Biochemist: The target is a PqqD family peptide modification chaperone from an unclassified Sphingomonas: MVLGPDSCISRNGDILHSAIGDETVMMSVAAGEFYDLDPVAGRIWQLLEVPGTVAQLRDRLCAEFEVDPATCEADVLLFLGELQALDLVRVVAS

The starting minibinder is: SIDVAEFLEKYEDVWDALGRPEPPESELSPEEKAERDRFRAEFRSARTVEELRAFVEEEERKGNPDIATYIWRAWAFVKVLEQLQ

Predicted structure:
């Protein structure tokens, strides 16, 4: 499914995750895979503790980091698209 | 009911891929290689999550910078295994 600014995203609740230092480690038991998120990617994962739209995530990240909104939105869309392809997040109805 | 030894063996390749870069083998001193090999052997000998955690906590307390990457990776496995218990 193609993601846009209004897409509402939630975590796949079956994914194990933990913070280690300033990084986040995730594991999909179903896929048998581990994933390592750097601090910025880990922050996106933290914000998804509660489902949110791409636009909401963009706005929170722009407030926390010095990036322009269009670049931030593009990076969030790309990243969430990758997580969706791995079934780490899902699009939900708002 | 996860068998710790089986888990560590199954995910051995993932261990080496978890995202903290290591210096190439050719850049390690003999002492650094010995510490890496000792850490790996002791970590893989554990039979319970409690043994793994205790080992990693002790290594962290020693504070050897030559194995800091391996300590970080070991915590990843400890944290995941604790959630699977």
């Amino acid at each position: 499914m193609v993601l846009g600014p209004d897409s509402c995203i939630s975590r796949n609740g079956d994914i194990l995750h933990s913070a280690i230092g300033d990084e986040t480690v995730m594991m999909s038991v179903a896929a048998g895979e581990f994933y390592d998120l750097d601090p910025v990617a880990g922050r996106i994962w933290q914000l998804l503790e509660v489902p949110g739209t791409v636009a909401q995530l963009r706005d929170r990240l722009c407030a926390e980091f010095e990036v322009d909104p269009a670049t931030c939105e593009a990076d969030v869309l790309l990243f969430l698209g990758e997580l969706q392809a791995l079934d780490l997040v899902r699009v939900v109805a708002s | 009911s996860i068998d710790v030894a089986e888990f560590l063996e199954k995910y051995e390749d993932v261990w080496d891929a978890l995202g903290r870069p290591e210096p190439p083998e050719s850049e390690l001193s003999p002492e650094e290689k010995a510490e890496r090999d000792r850490f790996r052997a002791e970590f893989r000998s554990a039979r319970t999550v409690e043994e793994l955690r205790a080992f990693v906590e002790e290594e962290e307390r020693k504070g050897n910078p030559d194995i800091a990457t391996y300590i970080w990776r070991a915590w990843a496995f400890v944290k995941v295994l604790e959630q699977l218990q």

Structural biologist: All structures and effects on binding here are computed predictions, plausible guesses rather than measurements.

Biochemist: In the binder's helix 1, F7 rests on target M27 and F34, and V14 on F34. Does F7I+V14G weaken binding?

Structural biologist: Yes, predicted binding weakens, and no reliable bound arrangement emerges. Smaller side chains probably cover this hydrophobic patch less well, and glycine may loosen the helix. The start remains the running best.

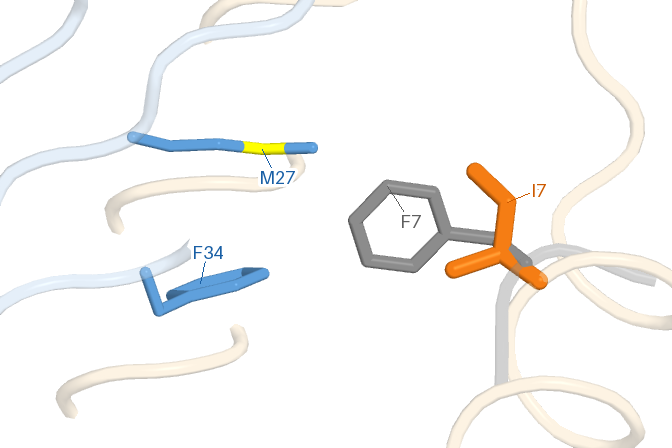
F7I overlaid on the earlier pose, with the old side chain gray, the new one orange, and target M27 and F34 blue. In every panel, a dashed line is a polar contact in that particular model; some don't hold up in repeat predictions, and the text doesn't count them.

Biochemist: Binder Y11 in helix 1 touches target M27, G32 and F34, which binder F77 also reaches from helix 4. How does Y11G+F77Y alter the interaction?

Structural biologist: It is predicted to be greatly diminished, with the binder's placement uncertain. Glycine removes a broad aromatic surface, while tyrosine may bury a hydroxyl; either could be responsible.

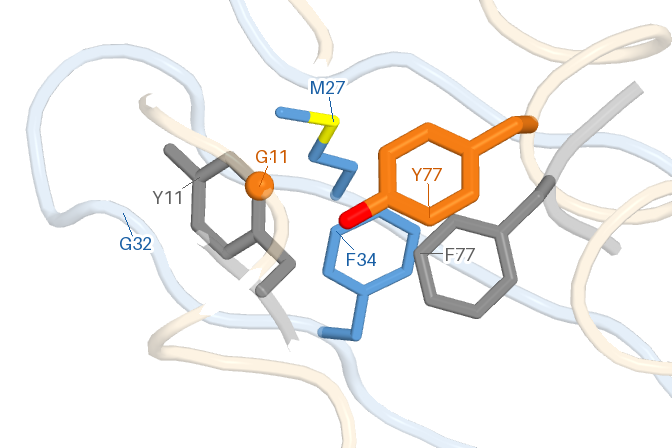
Y11G+F77Y beside target M27, G32 and F34.

Biochemist: Binder A76 in helix 4 sits against target V25. Is A76M favourable?

Structural biologist: No, highly unfavourable in the prediction, which finds no convincing fit. Methionine is probably too long for a spot where the helix lies close to the target's strand.

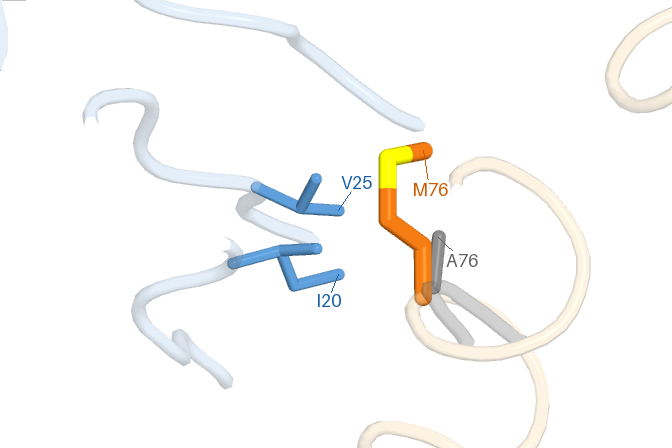
A76M overlaid on the earlier pose, near target I20 and V25.

Biochemist: A turn further along, binder V80 meets target M27 and F34. Does V80A weaken binding?

Structural biologist: Yes, it is expected to. The new contacts are uncertain, but alanine likely leaves a gap where valine fills the hydrophobic interface.

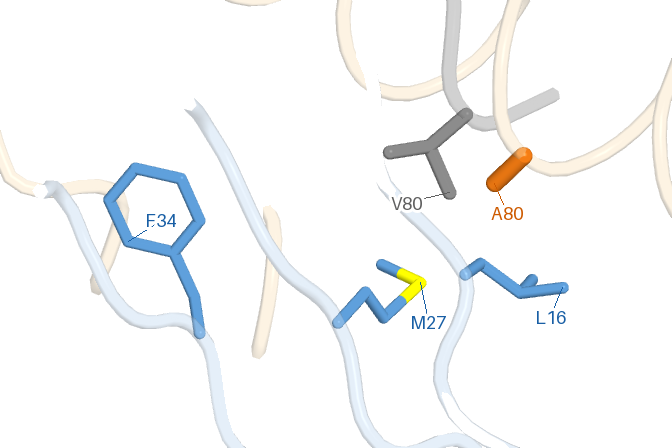
V80A with target L16, M27 and F34.

Biochemist: Binder G19, in a loop, only grazes target D36. What does G19H+V80Y do, replacing that same valine too?

Structural biologist: The modelled interaction falls sharply, with no dependable pose. Tyrosine may overfill the valine's space, or the loop may need glycine's flexibility.

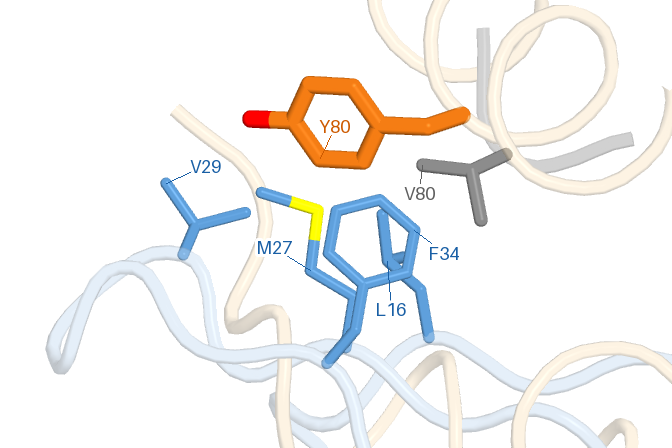
V80Y overlaid on the earlier pose, near target L16, M27, V29 and F34.

Biochemist: Binder A17 in helix 1 has no lasting target contact, while R20 in the loop forms a salt bridge with target E23. Is A17K+R20K favourable?

Structural biologist: Yes, strongly favourable by prediction, and it becomes the running best. Neither lysine holds onto the target, but binder W72 gains a hydrogen bond to target E23. Binder F7 loses target M27, and binder K79 loses target I20. Removing arginine may free E23 for the tryptophan, though neither mutation can be credited alone.

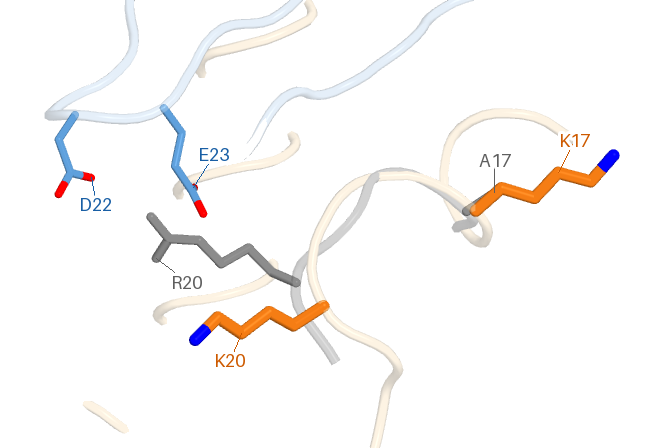
A17K+R20K with target D22 and E23.

Biochemist: With those lysines kept, does A76I+F77M weaken binding? The old residues touch target V25 and F34, respectively.

Structural biologist: Yes, predicted binding drops steeply, and the arrangement is unresolved. Isoleucine may crowd position 76, as methionine seems to, and losing the ring at 77 may add to the cost.

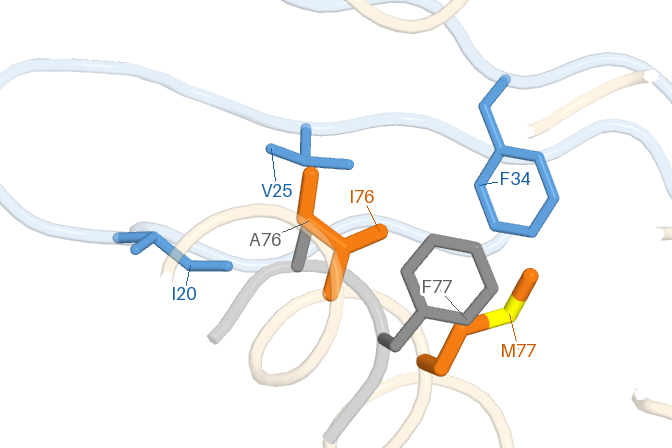
A76I+F77M near target I20, V25 and F34.

Biochemist: Binder F7 still touches target F34, and L84, near the end of helix 4, touches target L16. How does F7L+L84T affect the interaction?

Structural biologist: It is computed to be much weaker, without a trustworthy pose. Both mutations shrink hydrophobic side chains, which could loosen two separate contacts.

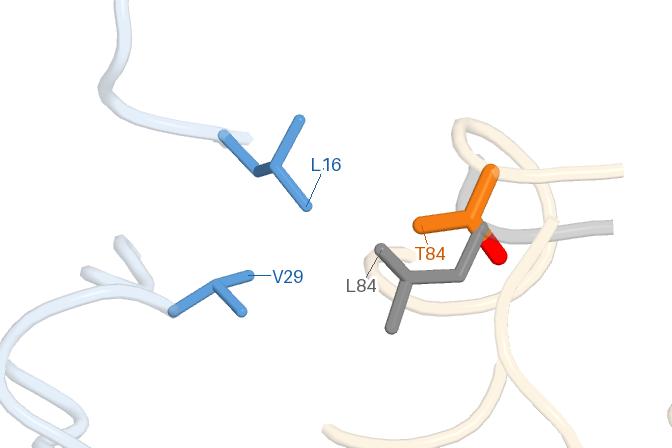
L84T with target L16 and V29.

Biochemist: Is F7Q+Y11Q favourable? It replaces two binder rings around target F34, with Y11 also covering M27 and G32.

Structural biologist: No, the prediction is very unfavourable and gives no settled placement. Flexible, polar glutamines are probably poor partners for this largely nonpolar surface.

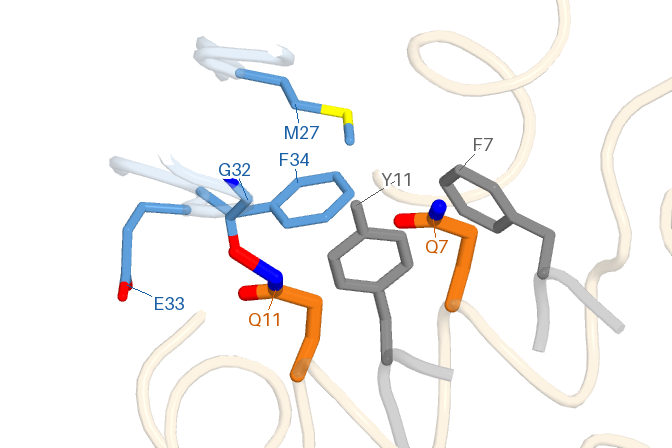
F7Q+Y11Q beside target M27, G32, E33 and F34.

Biochemist: Binder V14 leans on target F34 from helix 1. Does V14Y weaken binding?

Structural biologist: No, it strengthens predicted binding and joins the running best. Y14 keeps the F34 contact, lies against target E33 and hydrogen-bonds to it, while binder K79 regains target I20. A ring tipped with a hydroxyl seems to suit this boundary between nonpolar and charged surface.

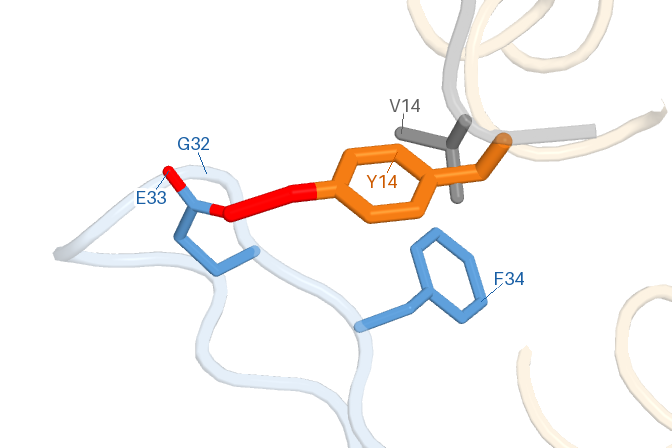
V14Y with target G32, E33 and F34.

Biochemist: How does Y11W change the interaction, given that binder Y11 covers target M27, G32 and F34?

Structural biologist: The predicted interaction is greatly diminished. Tryptophan touches the same residues, so the contacts don't explain it; perhaps its larger ring fits less comfortably.

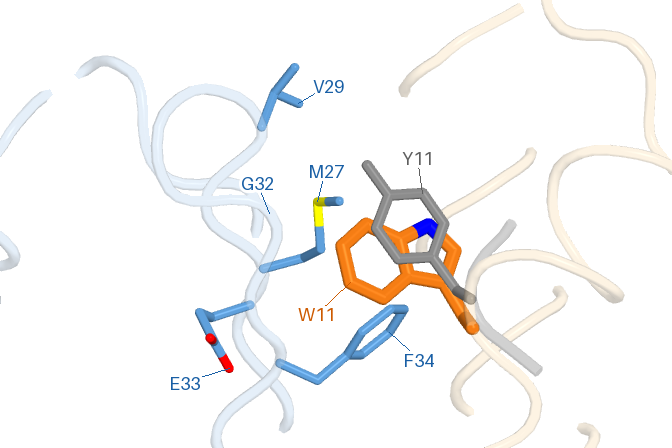
Y11W among target M27, V29, G32, E33 and F34.

Biochemist: Binder D16 in helix 1 makes no persistent contact with the target. Is D16S favourable?

Structural biologist: It is predicted to be about neutral. Serine finds no steady partner either, which probably explains the indifference. The running best keeps D16.

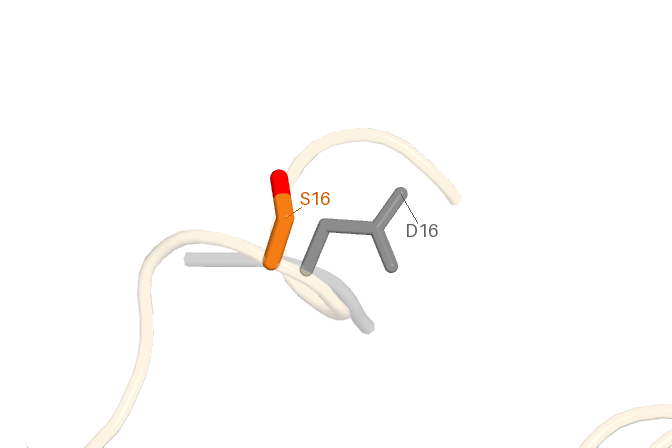
D16S, with no target residue near enough to show.

Biochemist: In helix 4, binder W72 touches target I20 and hydrogen-bonds to E23, while binder Q83 touches target L16 and bonds to the H17 backbone. Does W72R+Q83E weaken binding?

Structural biologist: Yes, severely, according to the prediction. R72 forms a salt bridge with E23 but loses I20, and E83 merely brushes H17. Binder Y14 gains packing and a backbone hydrogen bond at target G32. Those gains apparently cannot offset losing the indole's surface and the glutamine's hydrogen-bond donor.

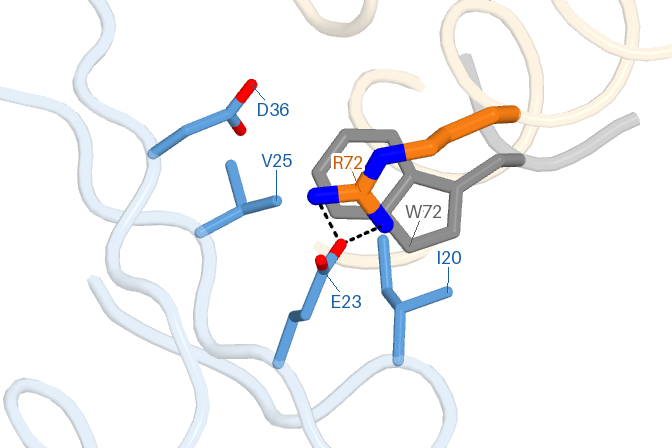
W72R with target I20, E23, V25 and D36.

Biochemist: What happens with Y11L, replacing the binder's ring over target M27, G32 and F34?

Structural biologist: Modelled binding is far weaker, with no clear docking arrangement. Hydrophobicity alone seems insufficient; taken with Y11W, this suggests the site prefers tyrosine's particular shape.

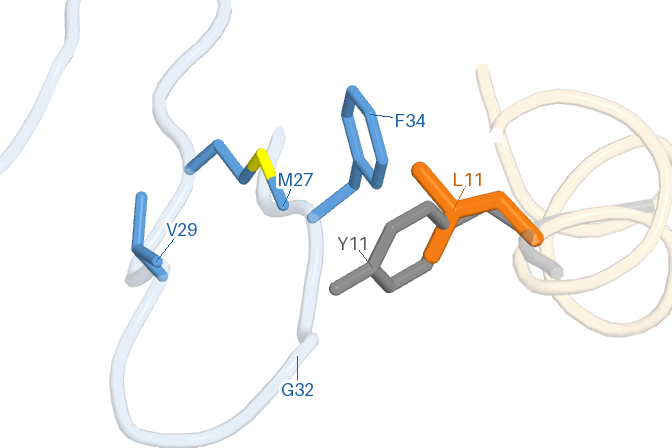
Y11L near target M27, V29, G32 and F34.

Biochemist: Is Y11L+L84V favourable, pairing that mutation with a shorter side chain where binder L84 meets target L16?

Structural biologist: No, it is expected to be very unfavourable, and the pose is again uncertain. Y11L could account for that alone, so this round says little about valine.

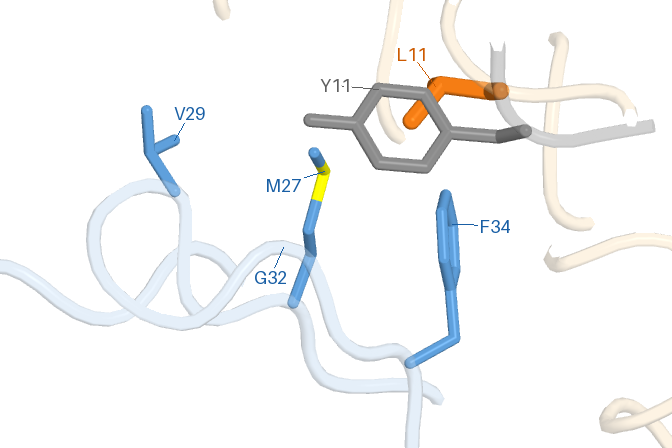
Y11L in the double mutant, with target M27, V29, G32 and F34.

Biochemist: Neither binder D16 in helix 1 nor R73 in helix 4 steadily touches the target. How does D16S+R73K alter the interaction?

Structural biologist: The predicted interaction is enhanced, and both mutations enter the running best. Neither new residue engages the target, but binder V80 now also reaches target V25. Since D16S alone is neutral, R73K or the combination may adjust how helix 4 sits.

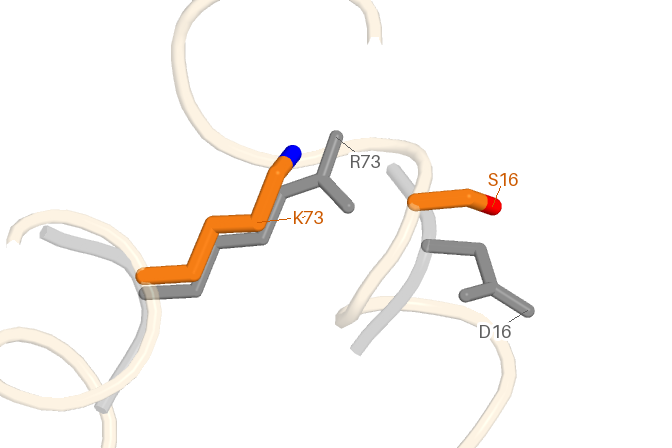
D16S+R73K, with no target residue close enough to draw.

Biochemist: Binder Y11 covers target M27, G32 and F34, and binder L18 in the loop touches target F34 and D36. Does Y11N+L18R weaken binding?

Structural biologist: Yes, by a large predicted margin. N11 keeps only F34, and binder R18 and K20 form salt bridges with target E33 and E23, respectively. Binder Y14 switches from target E33 to D36, and binder K79 loses target I20. The new charge pairs apparently cannot replace the lost packing.

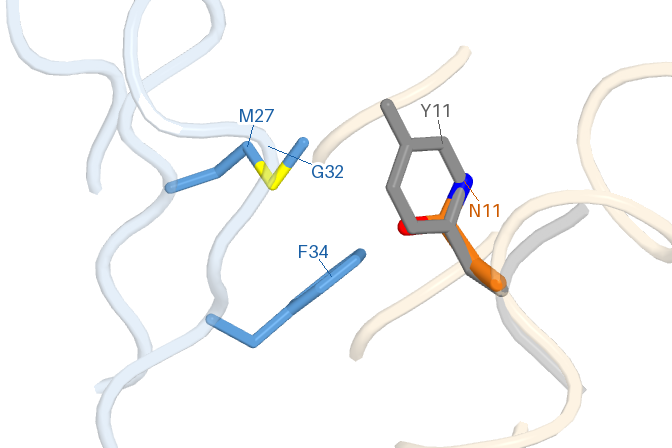
Y11N beside target M27, G32 and F34.

Biochemist: Which design comes out best overall?

Structural biologist: The one carrying V14Y+D16S+A17K+R20K+R73K, predicted to bind far better than the start, with a confidently modelled interface: SIDVAEFLEKYEDYWSKLGKPEPPESELSPEEKAERDRFRAEFRSARTVEELRAFVEEEERKGNPDIATYIWKAWAFVKVLEQLQ

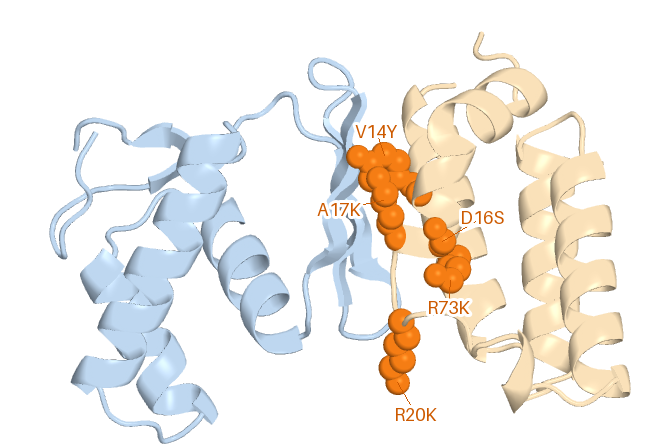
The final complex, with the target pale blue, the binder pale orange and the mutated side chains as orange spheres.

Biochemist: So what does this target want from a binder?

Structural biologist: The predictions favour closely fitted hydrophobic cover over its strands. Binder F7, Y11, Y14, L18, F77 and V80 surround target F34. Tyrosine is preferred at 11, and at 14 it adds a hydrogen bond to target E33. Helix 4 seems to need a small residue at 76, against target V25, and a medium nonpolar one at 80.

Binder W72, W75 and K79 cover target I20, while binder Q83 and L84 meet target L16. Hydrogen bonds link binder W72, Q83 and the G19 backbone to target E23, the H17 backbone and D36, respectively. Several of these positions change only in pairs, or not at all, so their individual needs are less certain.

The predictions also favour exploring positions without direct contacts, but argue against replacing Y11, adding bulk at 76, shrinking V80, or trading hydrophobic packing for salt bridges.